# Fitting a helical minibinder to HosA

A methionine on a helix near the start of HosA offers a flexible, greasy side chain amid histidine, aspartate and arginine neighbours. HosA is a transcriptional regulator from Oscillospiraceae, and our binder is a 63-residue, three-helix protein.

Target sequence: MPPYRDSDMIHMFGALMRTHDILLNRILNRYGLYKSQPFILELLERYPGITQQELADCLKVSKATIAASLKRMEKVGFVQRAPDPQDTRRNRITITELGRKASHDCRQEVEHLKDVLFSQVTPQDEELLTDLLRRMYESLNRLREEDEDTEGMRPRNHHQNPRWEEGPDM

Starting binder: MKEEIEEMYEAVKEVEDPELKIYLSGMLFLVSLSVSRKSGDSDKLFLDIYAFAAKNIFEEAMN

Folding the sequences together gives this model.
């Protein structure tokens, strides 16, 4: 087995992610979807009638970006847009039955792709991968806390302002 | 589990060493896919981790 080096690992992650990304995009293209559009359809199933602005806020993307995705999905019949009855400058978005079927079938294939990815990896290997990442994180976090003059405050946020101080949320 | 992954994600975002950031991003990508597959949950966190890892790994692999 060749010796392990940083450039070899970077190449391995690149090849792995690139291959996964190619296969994922092939799945999405069979359903007329791409990028985050399957997740948008799932949001529409969870939040019927959500507005275009609310979708943009949830996904933290520009309104123009979400509008382009919605236009594409509307063209293929997956979603419909209608003006909000209470504010006609806003659009409310609904998923169609065709969109529900595409979302469901696409999700099944994406889950199968994940199954293939892990097909020669045992559950113990998966747990070890998570544990190794956790251990590396804890070691770095311990060093950061030792370098600071102040003990790590807990949890800062204050609770920082916990979400309940923000307005209503889903 | 998801909160823990989010904490790790936020920490990896702050890593300044480019090679270390790539290694941690790759591990985070795989862990997030494993957790997403086991739970069956869709969540914006997993999308964000995917995009983040892809950016770090594809940009550095091209350089």
């Amino acid at each position: 087995m060749p010796p392990y080096r940083d450039s070899d690992m970077i190449h391995m992650f690149g090849a792995l992610m690139r291959t996964h990304d190619i296969l994922l995009n092939r799945i999405l293209n069979r359903y007329g979807l791409y990028k985050s559009q399957p997740f948008i359809l799932e949001l529409l199933e969870r939040y019927p009638g959500i507005t275009q602005q609310e979708l943009a806020d949830c996904l933290k993307v520009s309104k123009a970006t979400i509008a382009a995705s919605l236009k594409r999905m509307e063209k293929v019949g997956f979603v419909q847009r209608a003006p909000d009855p209470q504010d006609t400058r806003r659009n409310r978005i609904t998923i169609t039955e065709l969109g529900r079927k595409a979302s469901h079938d696409c999700r099944q294939e994406v889950e199968h792709l994940k199954d293939v990815l892990f097909s020669q990896v045992t559950p113990q290997d998966e747990e070890l991968l998570t544990d190794l990442l956790r251990r590396m994180y804890e070691s770095l976090n311990r060093l950061r806390e030792e370098d600071e003059d102040t003990e790590g405050m807990r949890p800062r946020n204050h609770h920082q302002n916990p979400r309940w101080e923000e307005g209503p949320d889903m | 589990m998801k909160e823990e992954i989010e904490e790790m994600y936020e920490a990896v975002k702050e890593v300044e060493d480019p090679e270390l950031k790539i290694y941690l991003s790759g591990m985070l990508f795989l862990v997030s896919l494993s957790v997403s597959r086991k739970s069956g949950d869709s969540d914006k966190l997993f999308l964000d981790i995917y995009a983040f890892a892809a950016k770090n790994i594809f940009e550095e692999a091209m350089n």

All structures and binding outcomes here are computed, and none has been checked by experiment.

Binder helix 1 lies against target L133, R134 and Y137. Helix 2 runs from target I10 to F118 and E126, and helix 3 crosses the methionine, target M17. Every replacement is in the binder, and each trial is compared with the template, the best design so far.

## Trial 1: I57R

If you make I57R, predicted binding goes down. In helix 3, I57 rests against target F13 and M17. Arginine keeps M17, reaches target G14 and forms a salt bridge with target D21, but it leaves F13 and approaches the like charge of target R18. Binder Y50 also loses its hydrogen bond to target H20. These costs seem to outweigh the new bridge.

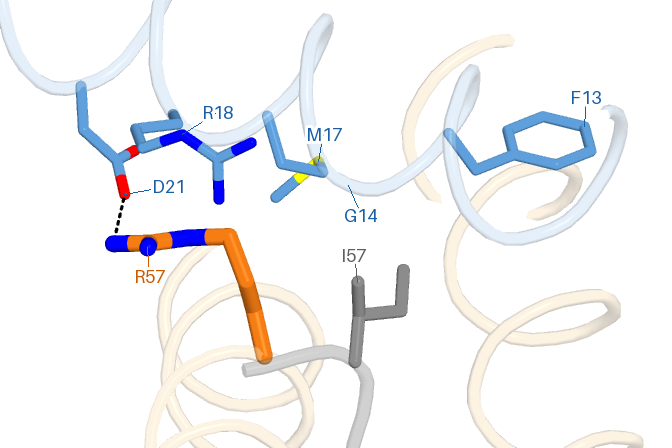
I57R near target F13, M17, R18 and D21, with the old side chain gray, the new one orange and target residues blue. Throughout, dashed lines are the polar contacts of just the one model drawn; the text goes by what most predictions agree on, which may be fewer bonds.

## Trial 2: G26H/V31L

Carrying G26H/V31L, the binder is predicted to be severely impaired. In the template's helix 2, G26 only grazes target F13, while V31 nestles among target L129, T130 and L133. The variant has no reliable placement on HosA. Both replacements add bulk, so crowding is plausible, though neither can be singled out.

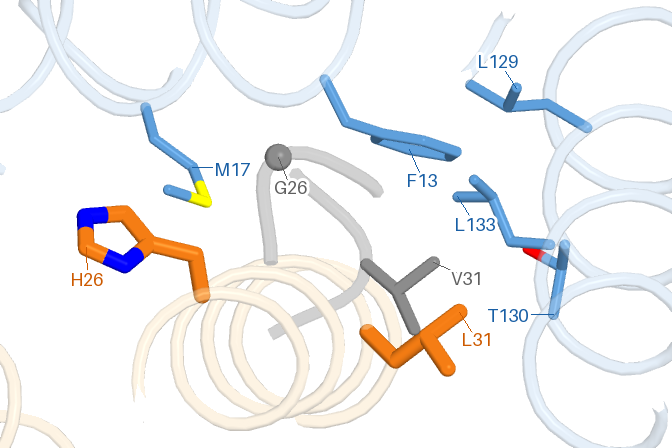
G26H and V31L beside target F13, M17, L129, T130 and L133.

## Trial 3: S34A

The modelled effect of S34A is reduced engagement with the target. This helix 2 serine touches target F118 and hydrogen-bonds to target E126. Alanine preserves the F118 contact but has no hydroxyl, so the missing hydrogen bond is the likely cost.

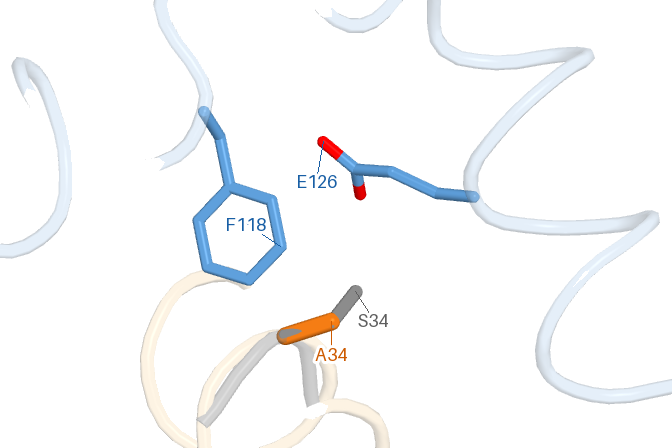
S34A with target F118 and E126.

## Trial 4: L33T/A54K

With L33T/A54K, the binder outperforms the template in prediction. In helix 2, L33 contacts target H20 and F118; threonine keeps F118 and trades H20 for target K114. In helix 3, A54 hardly reaches target M17, whereas lysine lies along it and forms a salt bridge with target D21. Binder A53 loses its M17 contact.

The charge pairing is an attractive explanation, but the replacements are not tested apart. Both enter the template.

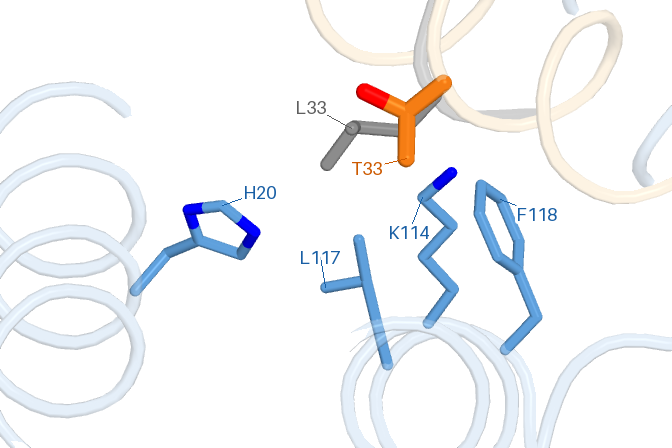
L33T among target H20, K114, L117 and F118.

## Trial 5: S34I/L47Y

If S34I/L47Y were made, binding would be expected to suffer badly. Isoleucine touches target F118 and E126 but cannot supply serine's hydrogen bond. In helix 3, L47 meets target S36, F39 and P168, and tyrosine retains only F39. Binder E4, M27 and R37 shed contacts too. The lost hydrogen bond echoes S34A, though the bulkier tyrosine may also contribute.

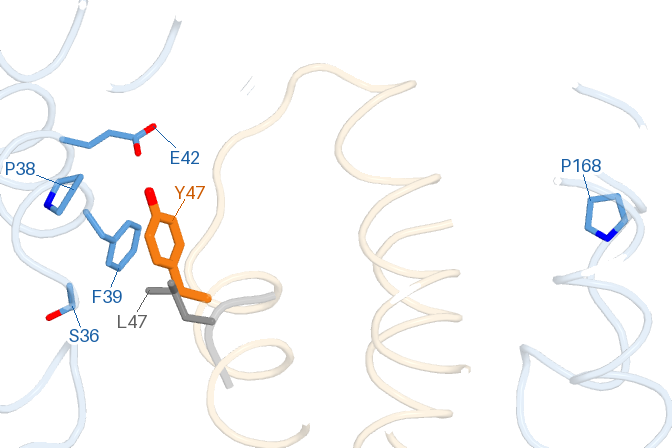
L47Y near target S36, F39, E42 and P168.

## Trial 6: F29M/D43M

Our model suggests that F29M/D43M greatly hinders recognition of HosA. The ring of F29, in helix 2, spans target M17 and H20; methionine keeps only M17. In the loop before helix 3, D43M turns a glancing contact with target F39 into a fuller one, while binder M8, R37 and K38 lose contacts. The flat ring may be hard to replace, but this pair cannot establish that.

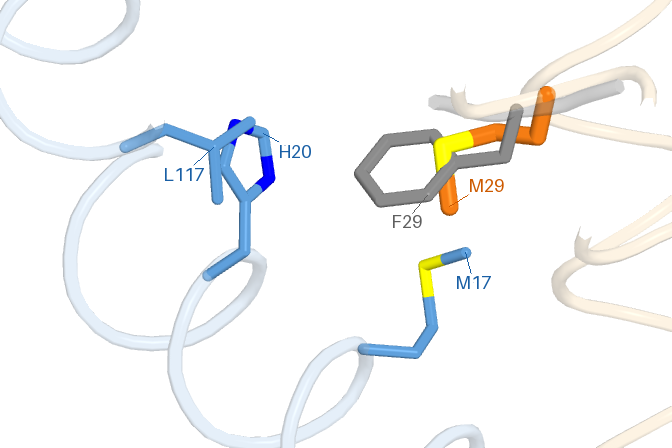
F29M with target M17, H20 and L117.

## Trial 7: Y23I

Make Y23I, and predicted binding goes up. In the current template, this helix 2 tyrosine contacts target M9 and I10. Isoleucine holds both and also reaches target F13, while binder M27 shifts from target L129 to L132. A compact, branched hydrocarbon probably fits this nonpolar patch better than a long ring with a polar tip. Y23I joins the template.

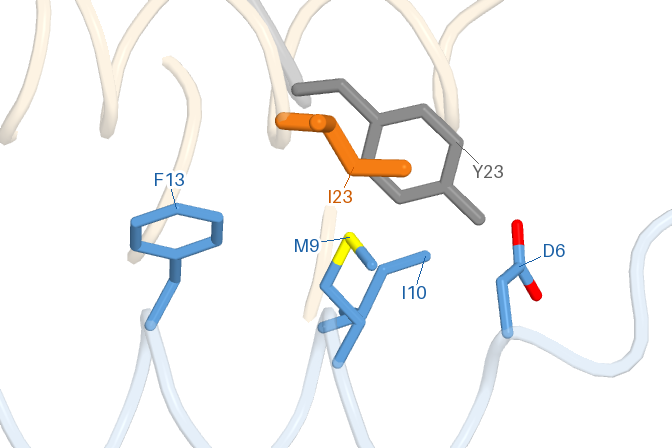
Y23I beside target D6, M9, I10 and F13.

## Trial 8: G26V/L30R

A binder carrying G26V/L30R is computed to be far weaker than the template, and no trustworthy arrangement of the complex emerges. In the template, G26 skims target F13 and L30 sits against target L16 and L129. Arginine would bring a charge among those leucines, and valine would need room that glycine does not. Either could disrupt the seating of helix 2.

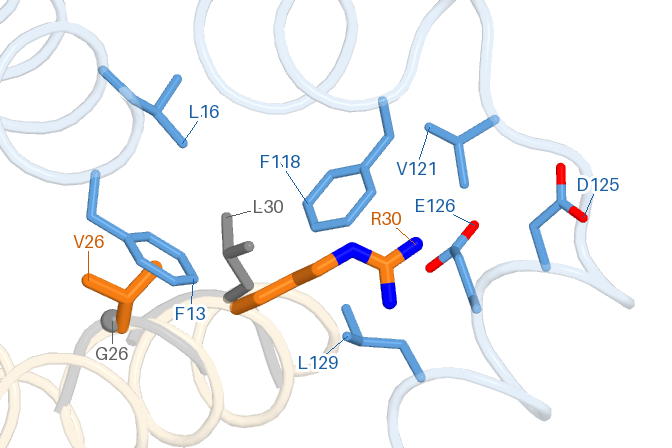
G26V and L30R laid onto the earlier design's pose, near target F13, L16, F118, E126 and L129.

## Trial 9: M1A/D43E

For M1A/D43E, predicted engagement is comparable to the template's. Alanine gives up the N-terminal methionine's contact with target T130, and glutamate, like aspartate, only brushes target F39. Binder S42 gains a backbone hydrogen bond to target R46. These changes may be minor or may offset each other, and the template stays as it is.

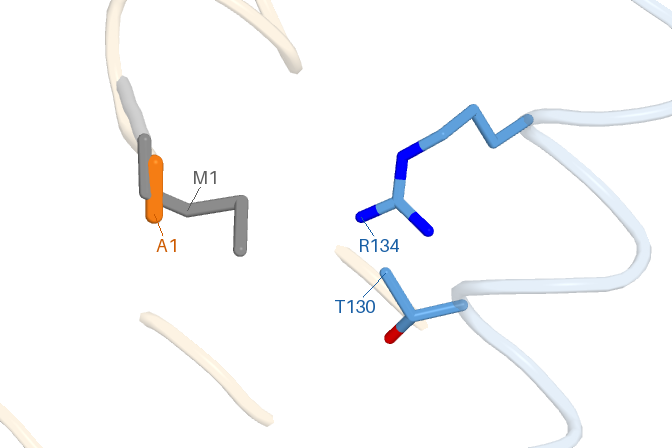
M1A near target T130 and R134.

## Trial 10: Y50S

With Y50S, the modelled binder underperforms the template. From helix 3, Y50 lays its ring against target M17, H20 and L24 and hydrogen-bonds to target H20 and D21. Serine also has a hydroxyl, but manages only a faint contact with M17. The position appears to need tyrosine's reach and surface.

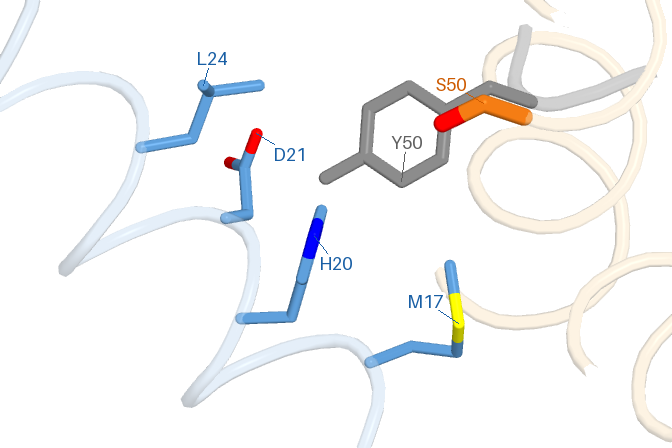
Y50S with target M17, H20, D21 and L24.

## Trial 11: T33I

If T33I were made, predicted binding would be essentially untouched. Isoleucine retains threonine's contacts with target K114 and F118 and adds target H20 and L117. Both side chains branch at the beta carbon, and the tie suggests that threonine's hydroxyl is dispensable. Extra contacts need not bring a gain, and T33 remains.

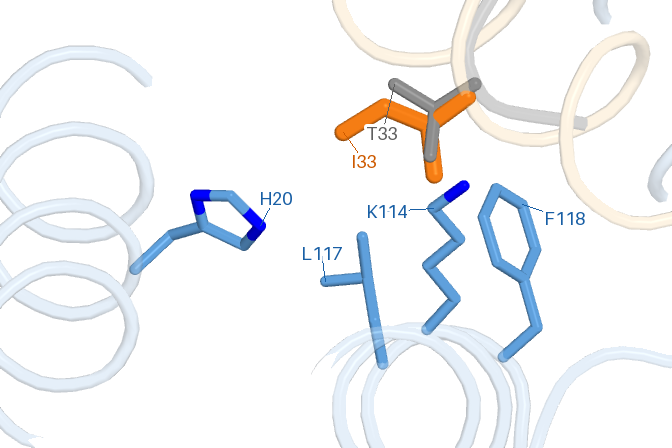
T33I among target H20, K114, L117 and F118.

## Trial 12: L24F

The model indicates that L24F sharply hinders recognition. Binder L24, in helix 2, leans on target M136, but phenylalanine finds no stable partner on HosA. Binder M27 also loses target L132, although binder L30 gains target L117. The rigid ring probably cannot fit where leucine does, disturbing the packing nearby.

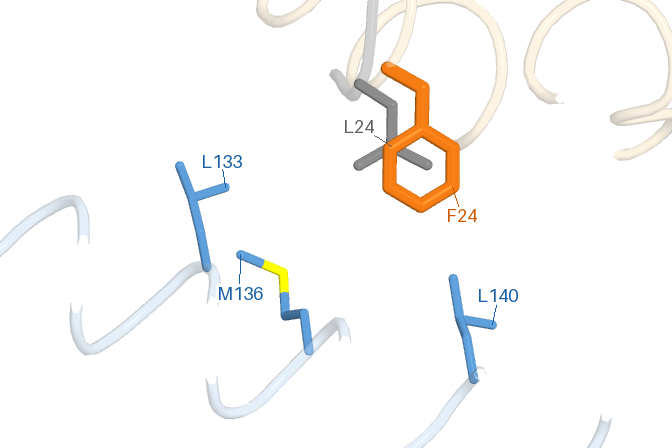
L24F beside target L133, M136 and L140.

## Trial 13: M62I

If you make M62I, predicted binding stays about where it is. Neither side chain holds a lasting contact with HosA from the binder's C-terminal tail, which probably explains the indifference. The template keeps M62.

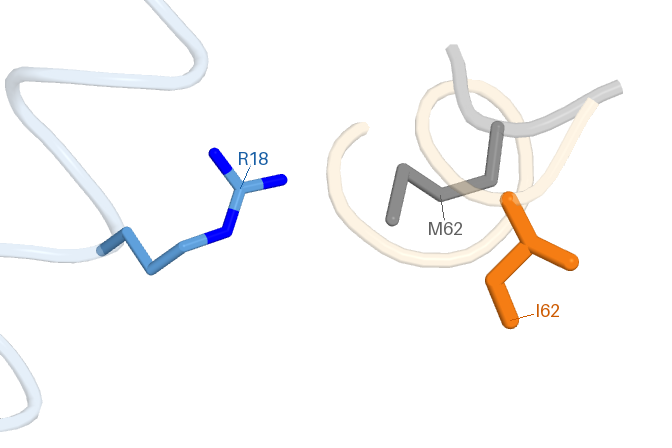
M62I with target R18.

## Trial 14: K13R/F58L

Carrying K13R/F58L, the binder is improved in predicted binding. In helix 1, K13 has no persistent target contact, and arginine only skirts target N161 and W164. In helix 3, leucine keeps phenylalanine's contacts with target M17 and R18 but releases target D21. Binder I23 loses target F13.

The contacts do not clearly explain the gain. A smaller residue might ease crowding around the bridge from binder K54 to target D21, but neither replacement is isolated. Both are carried forward.

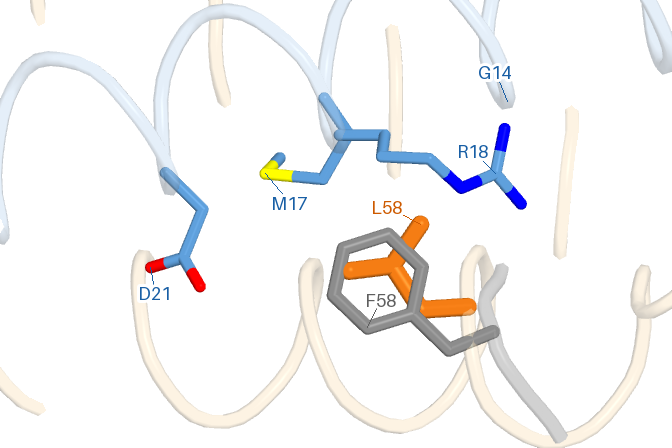
F58L near target G14, M17, R18 and D21.

## Trial 15: T33N

The computed effect of T33N is much reduced engagement. Asparagine keeps target F118 but exchanges target K114 for L117. Farther away, binder E14 loses a salt bridge with target R144, and binder L47 loses target P168. Leucine, threonine and isoleucine all offer methyl groups here, so asparagine's polar amide may be a poor partner for the F118 ring.

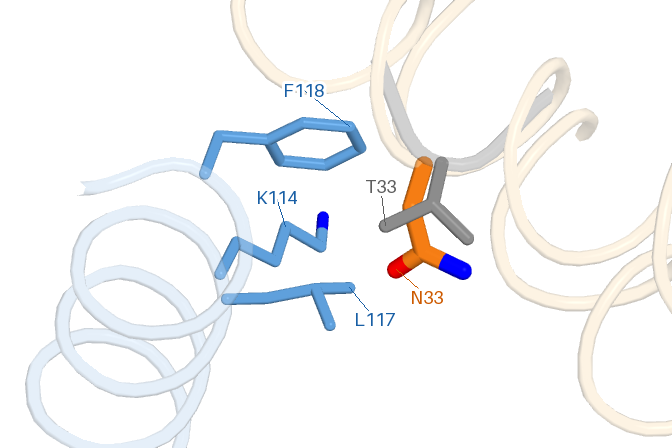
T33N with target K114, L117 and F118.

## Trial 16: R37E/K54I

With R37E/K54I, the binder is predicted to fall far short of the template, and its position on HosA becomes uncertain. In helix 2 of the template, R37 lies against target K114 and F118 and forms salt bridges with target D115 and E126. Glutamate would face those acids with a like charge, while isoleucine cannot maintain K54's bridge to target D21. Lost charge pairing probably matters, though we cannot divide the effect between the sites.

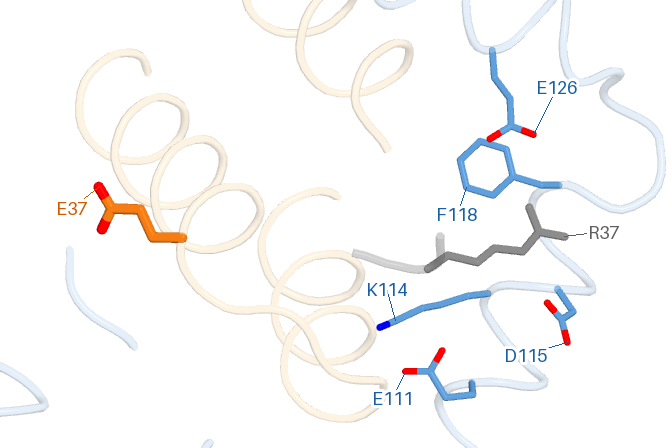
R37E laid onto the earlier design's pose, near target E111, K114, D115, F118 and E126.

## Trial 17: R13T/L20K

Were R13T/L20K made, binding would be expected to change little. Threonine drops arginine's fleeting contacts with target N161 and W164, and position 20 in helix 2 holds no regular contact as leucine or lysine. Binder L28 and L47 lose target L133 and P168, respectively, at no evident net cost. Both replaced positions seem peripheral, and the template is retained.

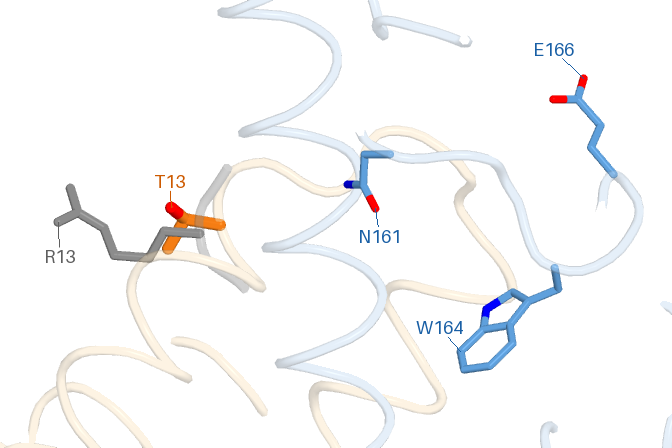
R13T near target N161, W164 and E166.

## Trial 18: I22E/F52A

Our model suggests that I22E/F52A severely hinders recognition, leaving no dependable picture of the complex. In the template's helix 2, I22 meets target I10, where glutamate would put a charge against hydrocarbon. F52, in helix 3, has no sustained target contact but may support the binder's own fold. Damage to either the interface or the fold is plausible.

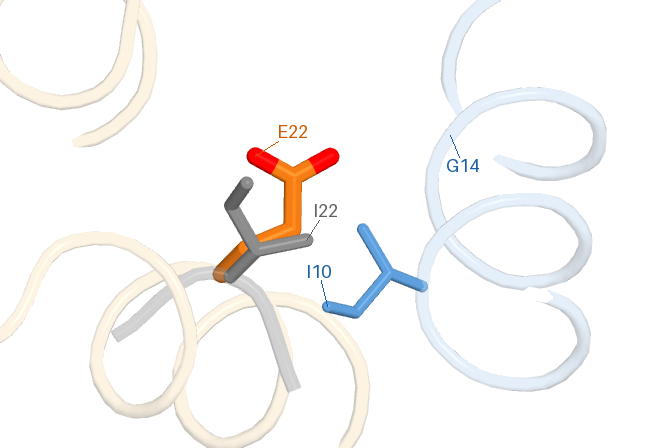
I22E beside target I10 and G14.

## Trial 19: F29L/V31L

Make F29L/V31L, and predicted binding drops steeply. Where F29 covers target M17 and H20, leucine scarcely reaches M17. Where V31 fits among target L129, T130 and L133, leucine just grazes L133. In helix 1, binder E4 loses its salt bridge to target R134, and binder M8 leaves target L133 and R134. Both replacements remain hydrophobic, so shape is the likely problem, at one position or both.

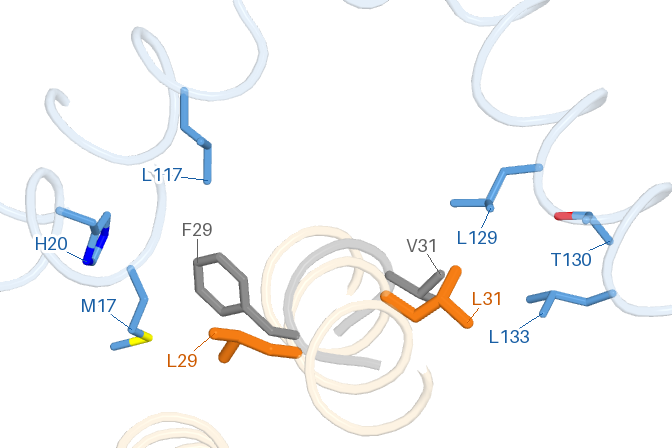
F29L and V31L with target M17, H20, L129, T130 and L133.

## The resulting design

The best design overall comes from trial 14 and carries K13R/Y23I/L33T/A54K/F58L. It is predicted to bind far better than the starting binder, with a confidently modelled interface.

Final binder: MKEEIEEMYEAVREVEDPELKIILSGMLFLVSTSVSRKSGDSDKLFLDIYAFAKKNILEEAMN

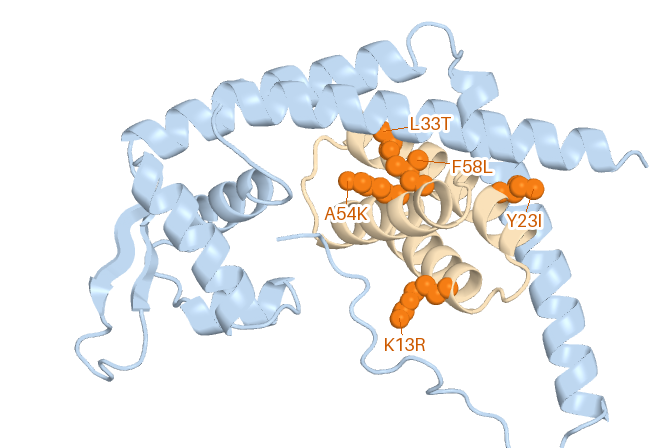
The whole final complex, with the target pale blue, the binder pale orange and side chains that differ from the start as orange spheres.

## What HosA wants from a binder

The predictions favor closely fitted nonpolar side chains along binder helix 2: isoleucine at 23 against target M9 and I10, leucine rather than phenylalanine at 24 against target M136, and threonine or isoleucine rather than asparagine at 33 against target F118. They also support keeping binder I22, G26, F29, L30 and V31, although that evidence comes only from paired replacements.

Around target M17, they favor tyrosine at binder position 50, reaching target H20 and D21, and isoleucine at 57. Binder K54 and L58 belong to the best design, though each arrives with another replacement. At the end of helix 2, the favored arrangement has binder S34 hydrogen-bonding to target E126 and, on paired evidence, binder R37 bridging target D115 and E126.

Binder positions 1, 13, 20, 43 and 62 appear tolerant of at least some change. The predictions argue against adding bulk where the fit is already close, removing the hydrogen bonds of S34 or Y50, and placing a charge among hydrophobic residues or beside a like charge.